# An antibody against a RelE family toxin

A phenylalanine on a strand, flanked by helices, marks this site on a type II toxin-antitoxin system RelE family toxin from Sutterellaceae. The binder is an antibody Fv. All structures here are computer models, and all binding effects are predicted from them rather than measured.

Target sequence: MATPVYQVSFSPEFEEKFNSLPVDIQAAAGKAIQKLLQGLHTSIRLHRYASVQPPYWVFDALSNHSYQISCRREENTFTLLDIGTHKQIEKRSRK

Starting design: VH: EVQLVQSGAEVKKPGASVKVSCKASGYDLALYYHHWVRQAPGQGLEWIGYIHPVFDIITYARKFQGRVTMTADTSTSTVYMELSSLRSEDTAVYYCARSRMSSSSYFDYWGQGTLVTVSS VL: DVQVTQSPSSLSASVGDRVTITCRSSQSISESFYDNSLSWYLHKPGKAPQLLIYEVSNRASGVPDRFSGSGSGTDFTLTISSLQPEDFATYYCQQEYLGTYTFGQGTKVEIK

The predicted pose of the binder on its target:
């Protein structure tokens, strides 16, 4: 069995929020995205968040769980949608 | 002002390696993929690959896999392309270019080009 | 791998002529949300390529309105409505598909 090849793309909305963040948060997000692409999904707590409609996938940008990245997942392709605190992402996802 | 400034021309022998640099200024490196594209004499443009220097996301065109390495130094805002096992057909002008990560299908700014000549 | 073929490979034209260059891709980009990953560039010897048209039909900043792009699916067109002396160059289309980038072979527009 070949190791899965993961891919990521960035939405304009993700880029807008990412650009507004402090440099140290941007760096941490970069490391989390690298882990996503390496398949280290447990270490970043990648999971499906279904408490809202529509459901989305989410993982930690910081190890202390204070910032998360939301994404749409289709097989091994992730489209990054938002970055922020859990509350910020949940609130913005209802739109 | 957006600028991509490349290192100077290189002359190499077959079998050697070349490393071309591209220094970026006037924009946030974290928002862009950085591509390498070449043009051999009398030929068209040929895409080599890209790197996202902050996320360390790298893709090489199939033709160059195994011979190309792309790296970045974010502290100097510089991206690099190294091509190994050079042949005479690698003689070309090498360009760096950028694409916005959220709209990545096109290259809006290009470096001035670096001539690499491979001759015995 | 995506193949991108331009037509014609070269042409001769006079100032004031209408010029049409076509680009055909082996892979349709019109199937879903990403039917706009086609761009056009102008390239002169000794200069870096210059973006003309992005996402099929949008002119890049500073590009004159005599340049227009159109198309969908596998077939795309760059039109120069009235050729100017500075427009003699080689033109390339370029497609992005799933993180891979492919240029057409180029169309050289020469003065008649």
């Amino acid at each position: 069995m070949a190791t899965p090849v993961y891919q990521v793309s960035f939405s304009p909305e993700f880029e807008e929020k990412f650009n507004s963040l402090p440099v140290d948060i941007q760096a941490a997000a970069g490391k989390a995205i690298q882990k996503l692409l390496q398949g280290l999904h447990t270490s970043i707590r990648l999971h499906r968040y279904a408490s809202v409609q529509p459901p989305y996938w989410v993982f930690d940008a910081l190890s202390n769980h204070s910032y998360q990245i939301s994404c749409r997942r289709e097989e091994n392709t992730f489209t990054l949608l938002d970055i922020g605190t859990h509350k910020q992402i949940e609130k913005r996802s209802r739109k | 002002e957006v600028q991509l400034v490349q290192s100077g021309a290189e002359v190499k022998k077959p079998g050697a390696s070349v490393k071309v640099s591209c220094k970026a200024s006037g924009y946030d490196l974290a928002l862009y993929y950085h591509h390498w594209v070449r043009q051999a004499p009398g030929q068209g443009l040929e895409w080599i690959g890209y790197i996202h220097p902050v996320f360390d996301i790298i893709t090489y065109a199939r033709k160059f896999q195994g011979r190309v390495t792309m790296t970045a130094d974010t502290s100097t805002s510089t991206v690099y392309m190294e091509l190994s096992s050079l042949r005479s057909e690698d003689t070309a002008v090498y360009y760096c270019a950028r694409s916005r990560m959220s709209s990545s299908s096109y290259f809006d700014y290009w470096g001035q080009g670096t001539l690499v000549t491979v001759s015995s | 791998d995506v193949q991108v073929t331009q037509s014609p490979s070269s042409l001769s034209a006079s100032v004031g002529d209408r010029v049409t260059i076509t680009c055909r891709s082996s892979q349709s980009i019109s199937e879903s949300f990403y039917d706009n990953s086609l761009s056009w560039y102008l390239h002169k010897p000794g200069k870096a390529p210059q973006l003309l048209i992005y996402e099929v039909s949008n002119r890049a900043s500073g590009v004159p309105d005599r340049f227009s792009g159109s198309g969908s699916g596998t077939d795309f067109t760059l039109t120069i409505s009235s050729l100017q002396p500075e427009d003699f160059a080689t033109y390339y289309c370029q497609q992005e598909y799933l993180g891979t980038y492919t240029f057409g072979q180029g169309t050289k527009v020469e003065i008649k």

Numbering is sequential along each chain, not by an antibody scheme. Each mutant is made from and compared with the incumbent, the best design so far.

## The heavy-chain loops

Problem: Suppose someone swaps in heavy-chain F55Y. Is that a predicted upgrade for binding?

Solution: No, a large predicted downgrade. In CDR-H2, Phe55 nestles among target Phe10, Phe18, Ala29, Gly30 and Ile33, with a backbone hydrogen bond to Gln34. The mutant cannot be placed reliably, but this greasy pocket probably has neither room nor a partner for tyrosine's hydroxyl.

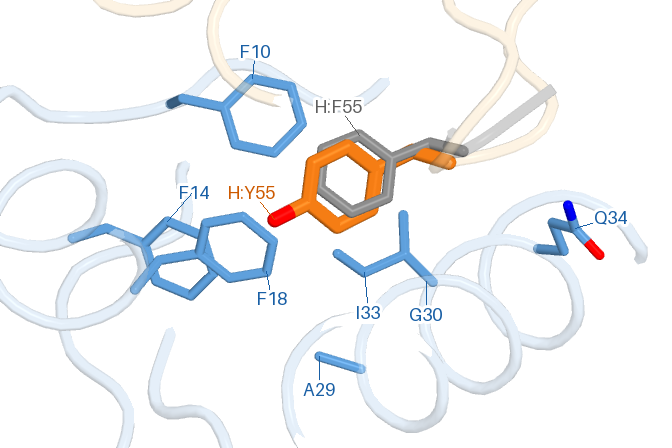
Heavy-chain F55Y overlaid on the earlier pose near target Phe10, Phe18 and Ile33, with the old side chain gray, the new one orange and target residues blue. Here and below, any dashes link polar atoms that lie close in one sampled model; the text goes by what most predictions agree on, which may be fewer bonds.

Problem: In the model, does heavy-chain R100K tighten or loosen the complex?

Solution: It greatly loosens the modelled complex. Arg100 in CDR-H3 forms a salt bridge with Glu15 on a target helix, whereas lysine leaves the pose uncertain. The charge is preserved, so arginine's reach and forked hydrogen-bonding tip seem to matter.

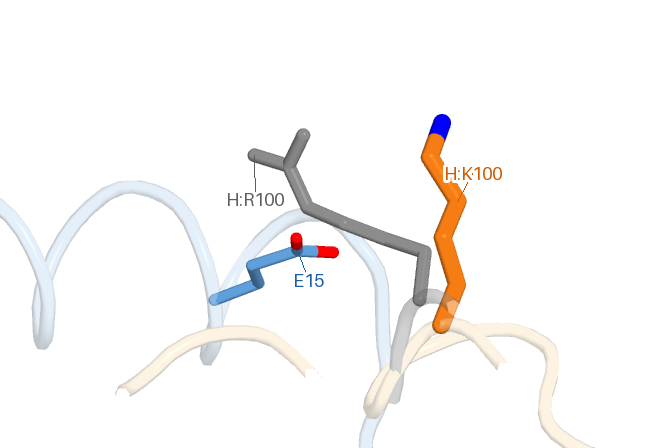
Heavy-chain R100K beside target Glu15.

Problem: Does heavy-chain R100H hurt predicted binding?

Solution: Yes, predicted binding suffers badly, and no dependable pose emerges. Histidine is shorter than arginine and mostly neutral, so it probably cannot maintain the salt bridge to target Glu15.

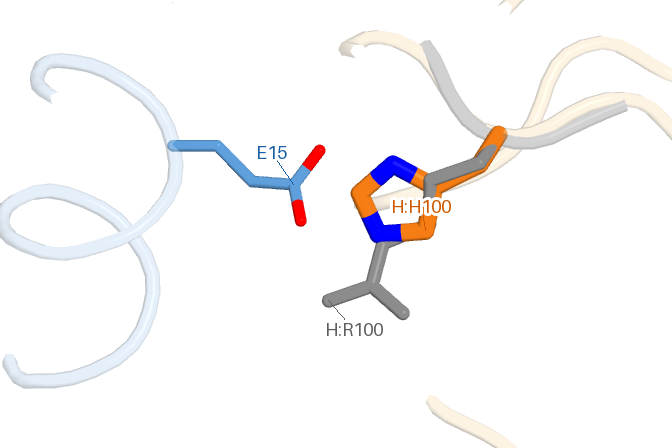
Heavy-chain R100H overlaid on the earlier pose beside target Glu15.

Problem: What does heavy-chain S102Y do to predicted affinity?

Solution: It lowers predicted affinity sharply. Ser102 in CDR-H3 lies against target Pro12 and Glu15, hydrogen bonding to the latter through both backbone and side chain. The mutant's placement is unclear, but a bulky ring is unlikely to fit where serine does.

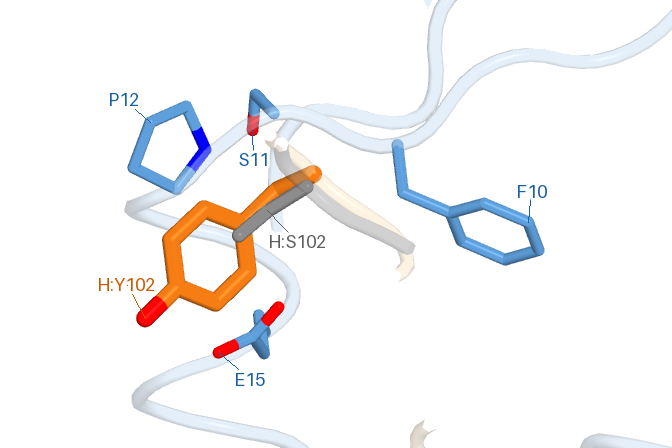
Heavy-chain S102Y overlaid on the earlier pose near target Pro12 and Glu15.

Problem: Would swapping in heavy-chain I57V be a predicted upgrade?

Solution: No, the model gives a steep downgrade. Ile57 in CDR-H2 spans target Phe10 and Leu37, while valine yields no trustworthy pose. Losing one carbon may leave that hydrophobic patch underfilled.

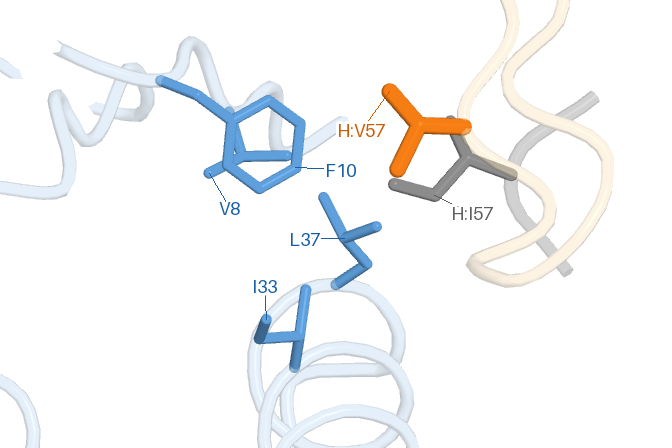
Heavy-chain I57V near target Phe10 and Leu37.

Problem: Does heavy-chain M101L tighten or loosen the modelled complex?

Solution: The modelled complex is much looser. Met101 in CDR-H3 rests against target Phe10 and Glu15, and leucine's contacts cannot be assigned with confidence. Both are hydrophobic, which suggests that methionine's slender, flexible shape fits where a branched one does not.

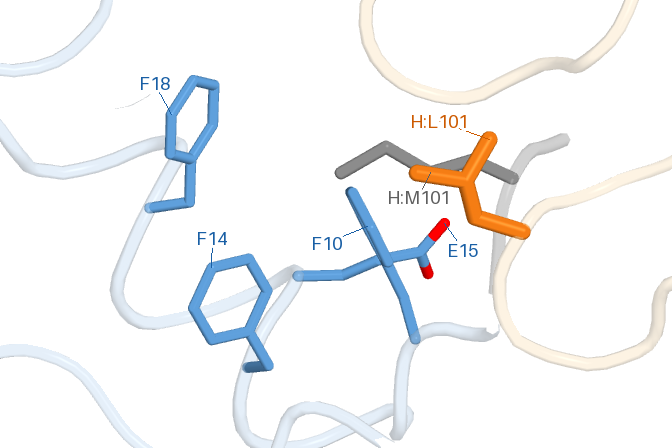
Heavy-chain M101L among target Phe10, Phe14, Glu15 and Phe18.

Problem: Does heavy-chain L31N hurt computed binding?

Solution: Yes, computed binding weakens, though less drastically than with the preceding mutants. Leu31 in CDR-H1 leans on target Glu15 and Asn19, and asparagine gives no settled pose. Although those neighbours are polar, leucine's nonpolar bulk may cover the helix surface better.

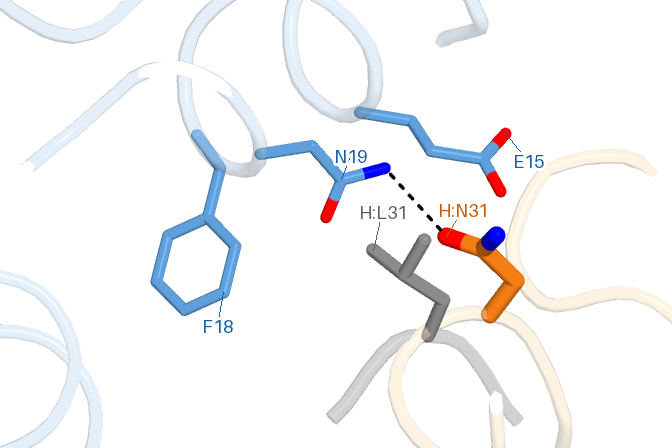
Heavy-chain L31N near target Glu15, Phe18 and Asn19.

Problem: What does heavy-chain I57F do to expected affinity?

Solution: Expected affinity falls a long way. Isoleucine's contacts with target Phe10 and Leu37 give way to an uncertain pose. Since the smaller valine also fares poorly, the patch appears to select for shape as well as hydrophobicity.

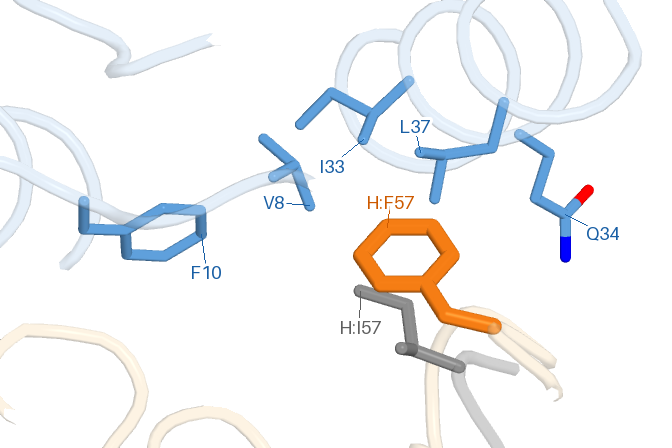
Heavy-chain I57F near target Phe10, Ile33 and Leu37.

Problem: Suppose heavy-chain I57P goes in. Is that an upgrade in the model?

Solution: No, it is a large predicted downgrade, with no reliable pose. Proline probably cannot reach across target Phe10 and Leu37, and may distort the loop. The starting design remains the incumbent.

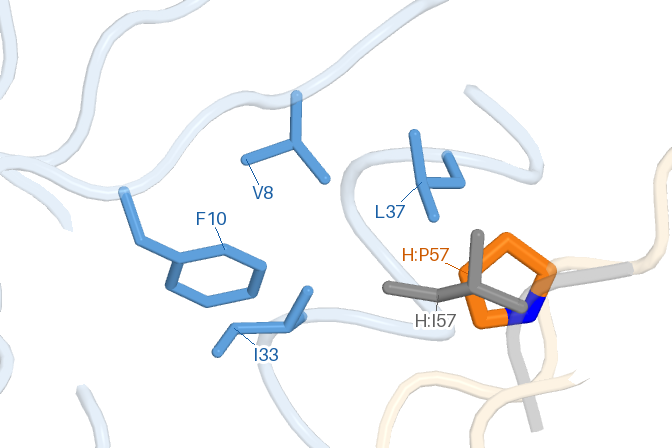
Heavy-chain I57P overlaid on the earlier pose near target Phe10 and Leu37.

## Along the target strand

Problem: In the model, does light-chain G99H tighten or loosen the complex?

Solution: It tightens the modelled complex and becomes the incumbent. Gly99 in CDR-L3 makes no lasting target contact. Histidine lies against target Gln7 and hydrogen bonds to Ser9 and the backbone of Val8. Its ring can both donate and accept hydrogen bonds, which likely suits this polar stretch.

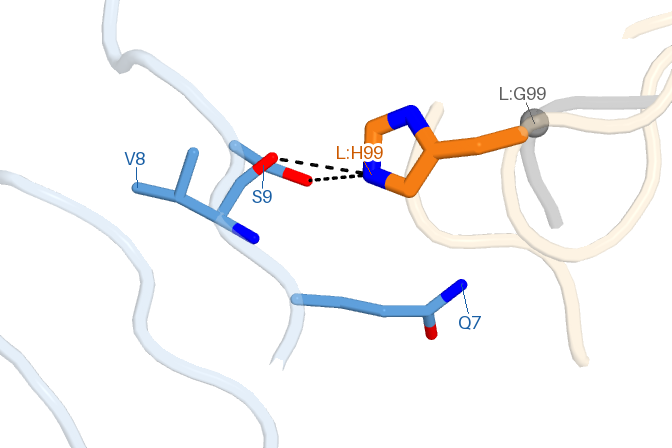
Light-chain G99H beside target Gln7, Val8 and Ser9.

Problem: Does heavy-chain H52L hurt predicted binding?

Solution: No, it is predicted to help, and joins light-chain G99H in the incumbent. His52 in CDR-H2 has no stable target contact, whereas leucine meets target Phe10, a natural partner for a nonpolar side chain.

Nearby, heavy-chain Val54 gains contact with target Phe18, and heavy-chain Ser102 with target Ser11. Heavy-chain Ile57 leaves target Phe10, and heavy-chain Leu31 and Arg100 lose their packing against target Glu15, though the salt bridge remains. The benefit may reflect this whole rearrangement.

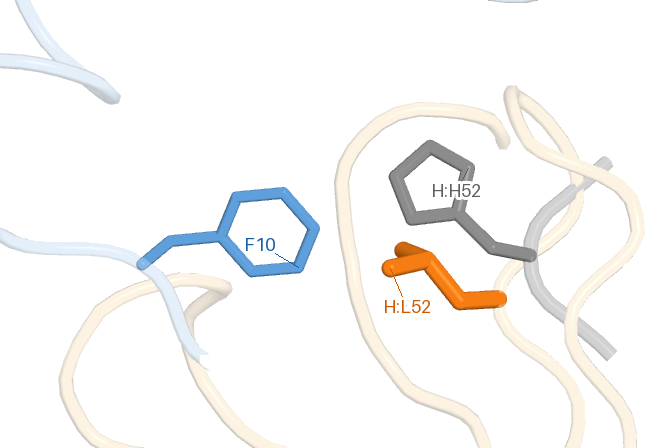
Heavy-chain H52L beside target Phe10.

## The light-chain loops and the CDR-H2 patch

Problem: What does light-chain D35K do to predicted affinity?

Solution: It raises predicted affinity and is carried forward in the incumbent. Neither aspartate nor lysine at this CDR-L1 position touches the target consistently, so contacts do not explain the gain. Longer-range electrostatics or a change in loop shape might contribute.

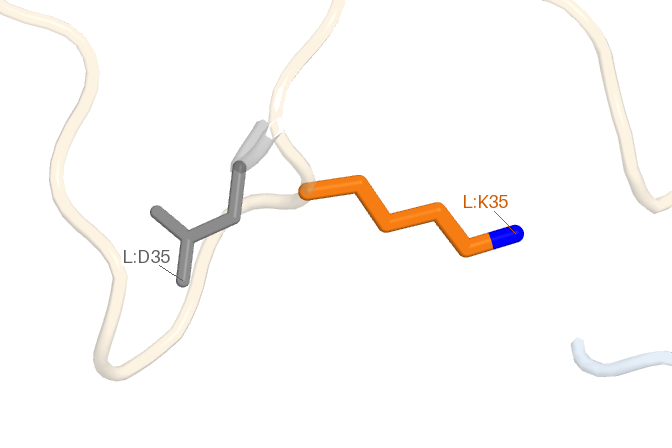
Light-chain D35K, with no target residue close enough to draw.

Problem: Suppose someone swaps in light-chain F33E. Is that a predicted upgrade?

Solution: No, the prediction is more of a wash, and the incumbent stays. Phe33 in CDR-L1 rests on target Glu74 and Thr77, while glutamate instead forms a salt bridge with target Arg72. The new charge pair seems roughly to offset the lost packing.

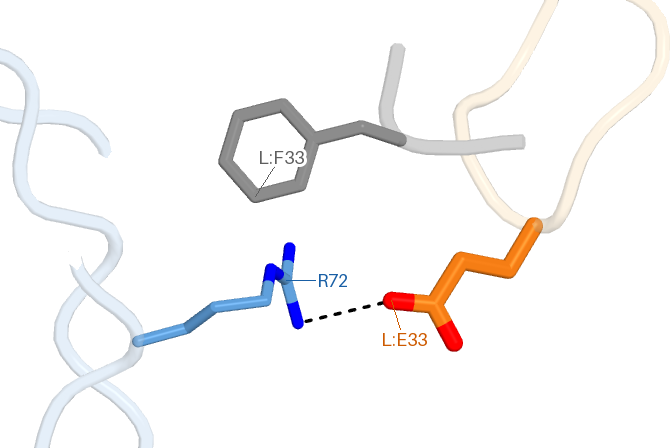
Light-chain F33E beside target Arg72, with the old binder overlaid on the new pose.

Problem: Does heavy-chain I57E tighten or loosen the computed complex?

Solution: It loosens the computed complex severely, so isoleucine stays. Ile57 sits against target Leu37, whereas glutamate only grazes target Val8 and Leu37. A charge is probably costly beside these hydrophobic residues, and the poor results with valine, phenylalanine and proline suggest that losing isoleucine's shape also counts.

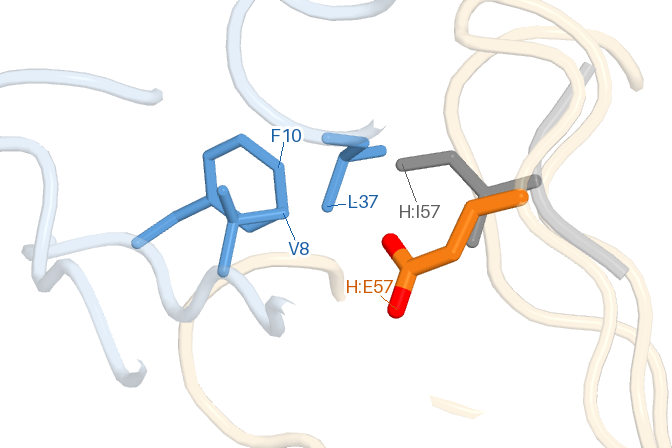
Heavy-chain I57E near target Val8, Phe10 and Leu37.

Problem: Does light-chain L98Q hurt predicted binding?

Solution: No, predicted binding is essentially unchanged, and the incumbent keeps leucine. Both residues at this CDR-L3 position hydrogen bond to target Gln7 through their backbone, which may be why the swap matters little.

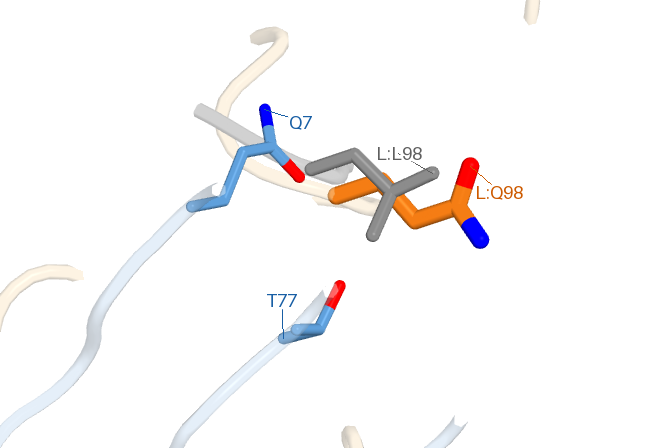
Light-chain L98Q near target Gln7 and Thr77.

## The whole interface

The best design combines heavy-chain H52L with light-chain D35K/G99H. It is predicted to bind far better than the start, and its interface is modelled with confidence.

Final design: VH: EVQLVQSGAEVKKPGASVKVSCKASGYDLALYYHHWVRQAPGQGLEWIGYILPVFDIITYARKFQGRVTMTADTSTSTVYMELSSLRSEDTAVYYCARSRMSSSSYFDYWGQGTLVTVSS VL: DVQVTQSPSSLSASVGDRVTITCRSSQSISESFYKNSLSWYLHKPGKAPQLLIYEVSNRASGVPDRFSGSGSGTDFTLTISSLQPEDFATYYCQQEYLHTYTFGQGTKVEIK

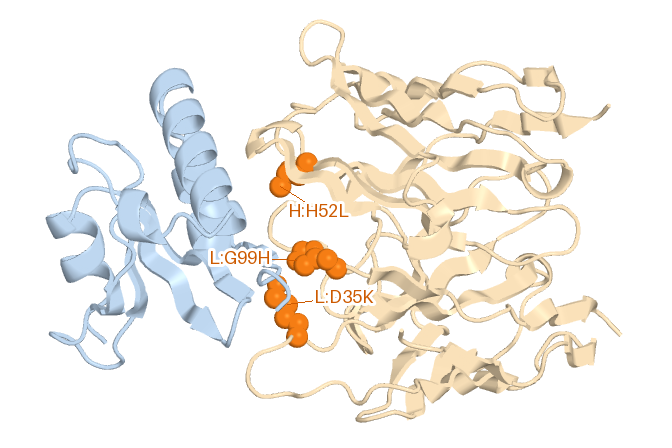
The final complex, with the target pale blue, the binder pale orange and the side chains that differ from the start as orange spheres.

The predictions favor closely fitted nonpolar side chains over target Phe10, Phe18, Ile33 and Leu37. The heavy chain supplies them: leucine at 31 and 52, valine at 54, phenylalanine at 55, isoleucine at 57 and methionine at 101. At target Glu15, they favor heavy-chain Arg100 for the salt bridge and a small hydrogen-bonding serine at 102.

On the light chain, they favor histidine at 99 to pair with the target strand from Gln7 to Ser9, and lysine over aspartate at 35. Light-chain positions 33 and 98 each tolerate the one alternative tried.

The changes to avoid, according to the models, are on the heavy chain: a hydroxyl on the ring at 55, bulk at 102, asparagine at 31, and a different size or charge at 57. Even conservative substitutions such as I57V, R100K and M101L carry large predicted costs.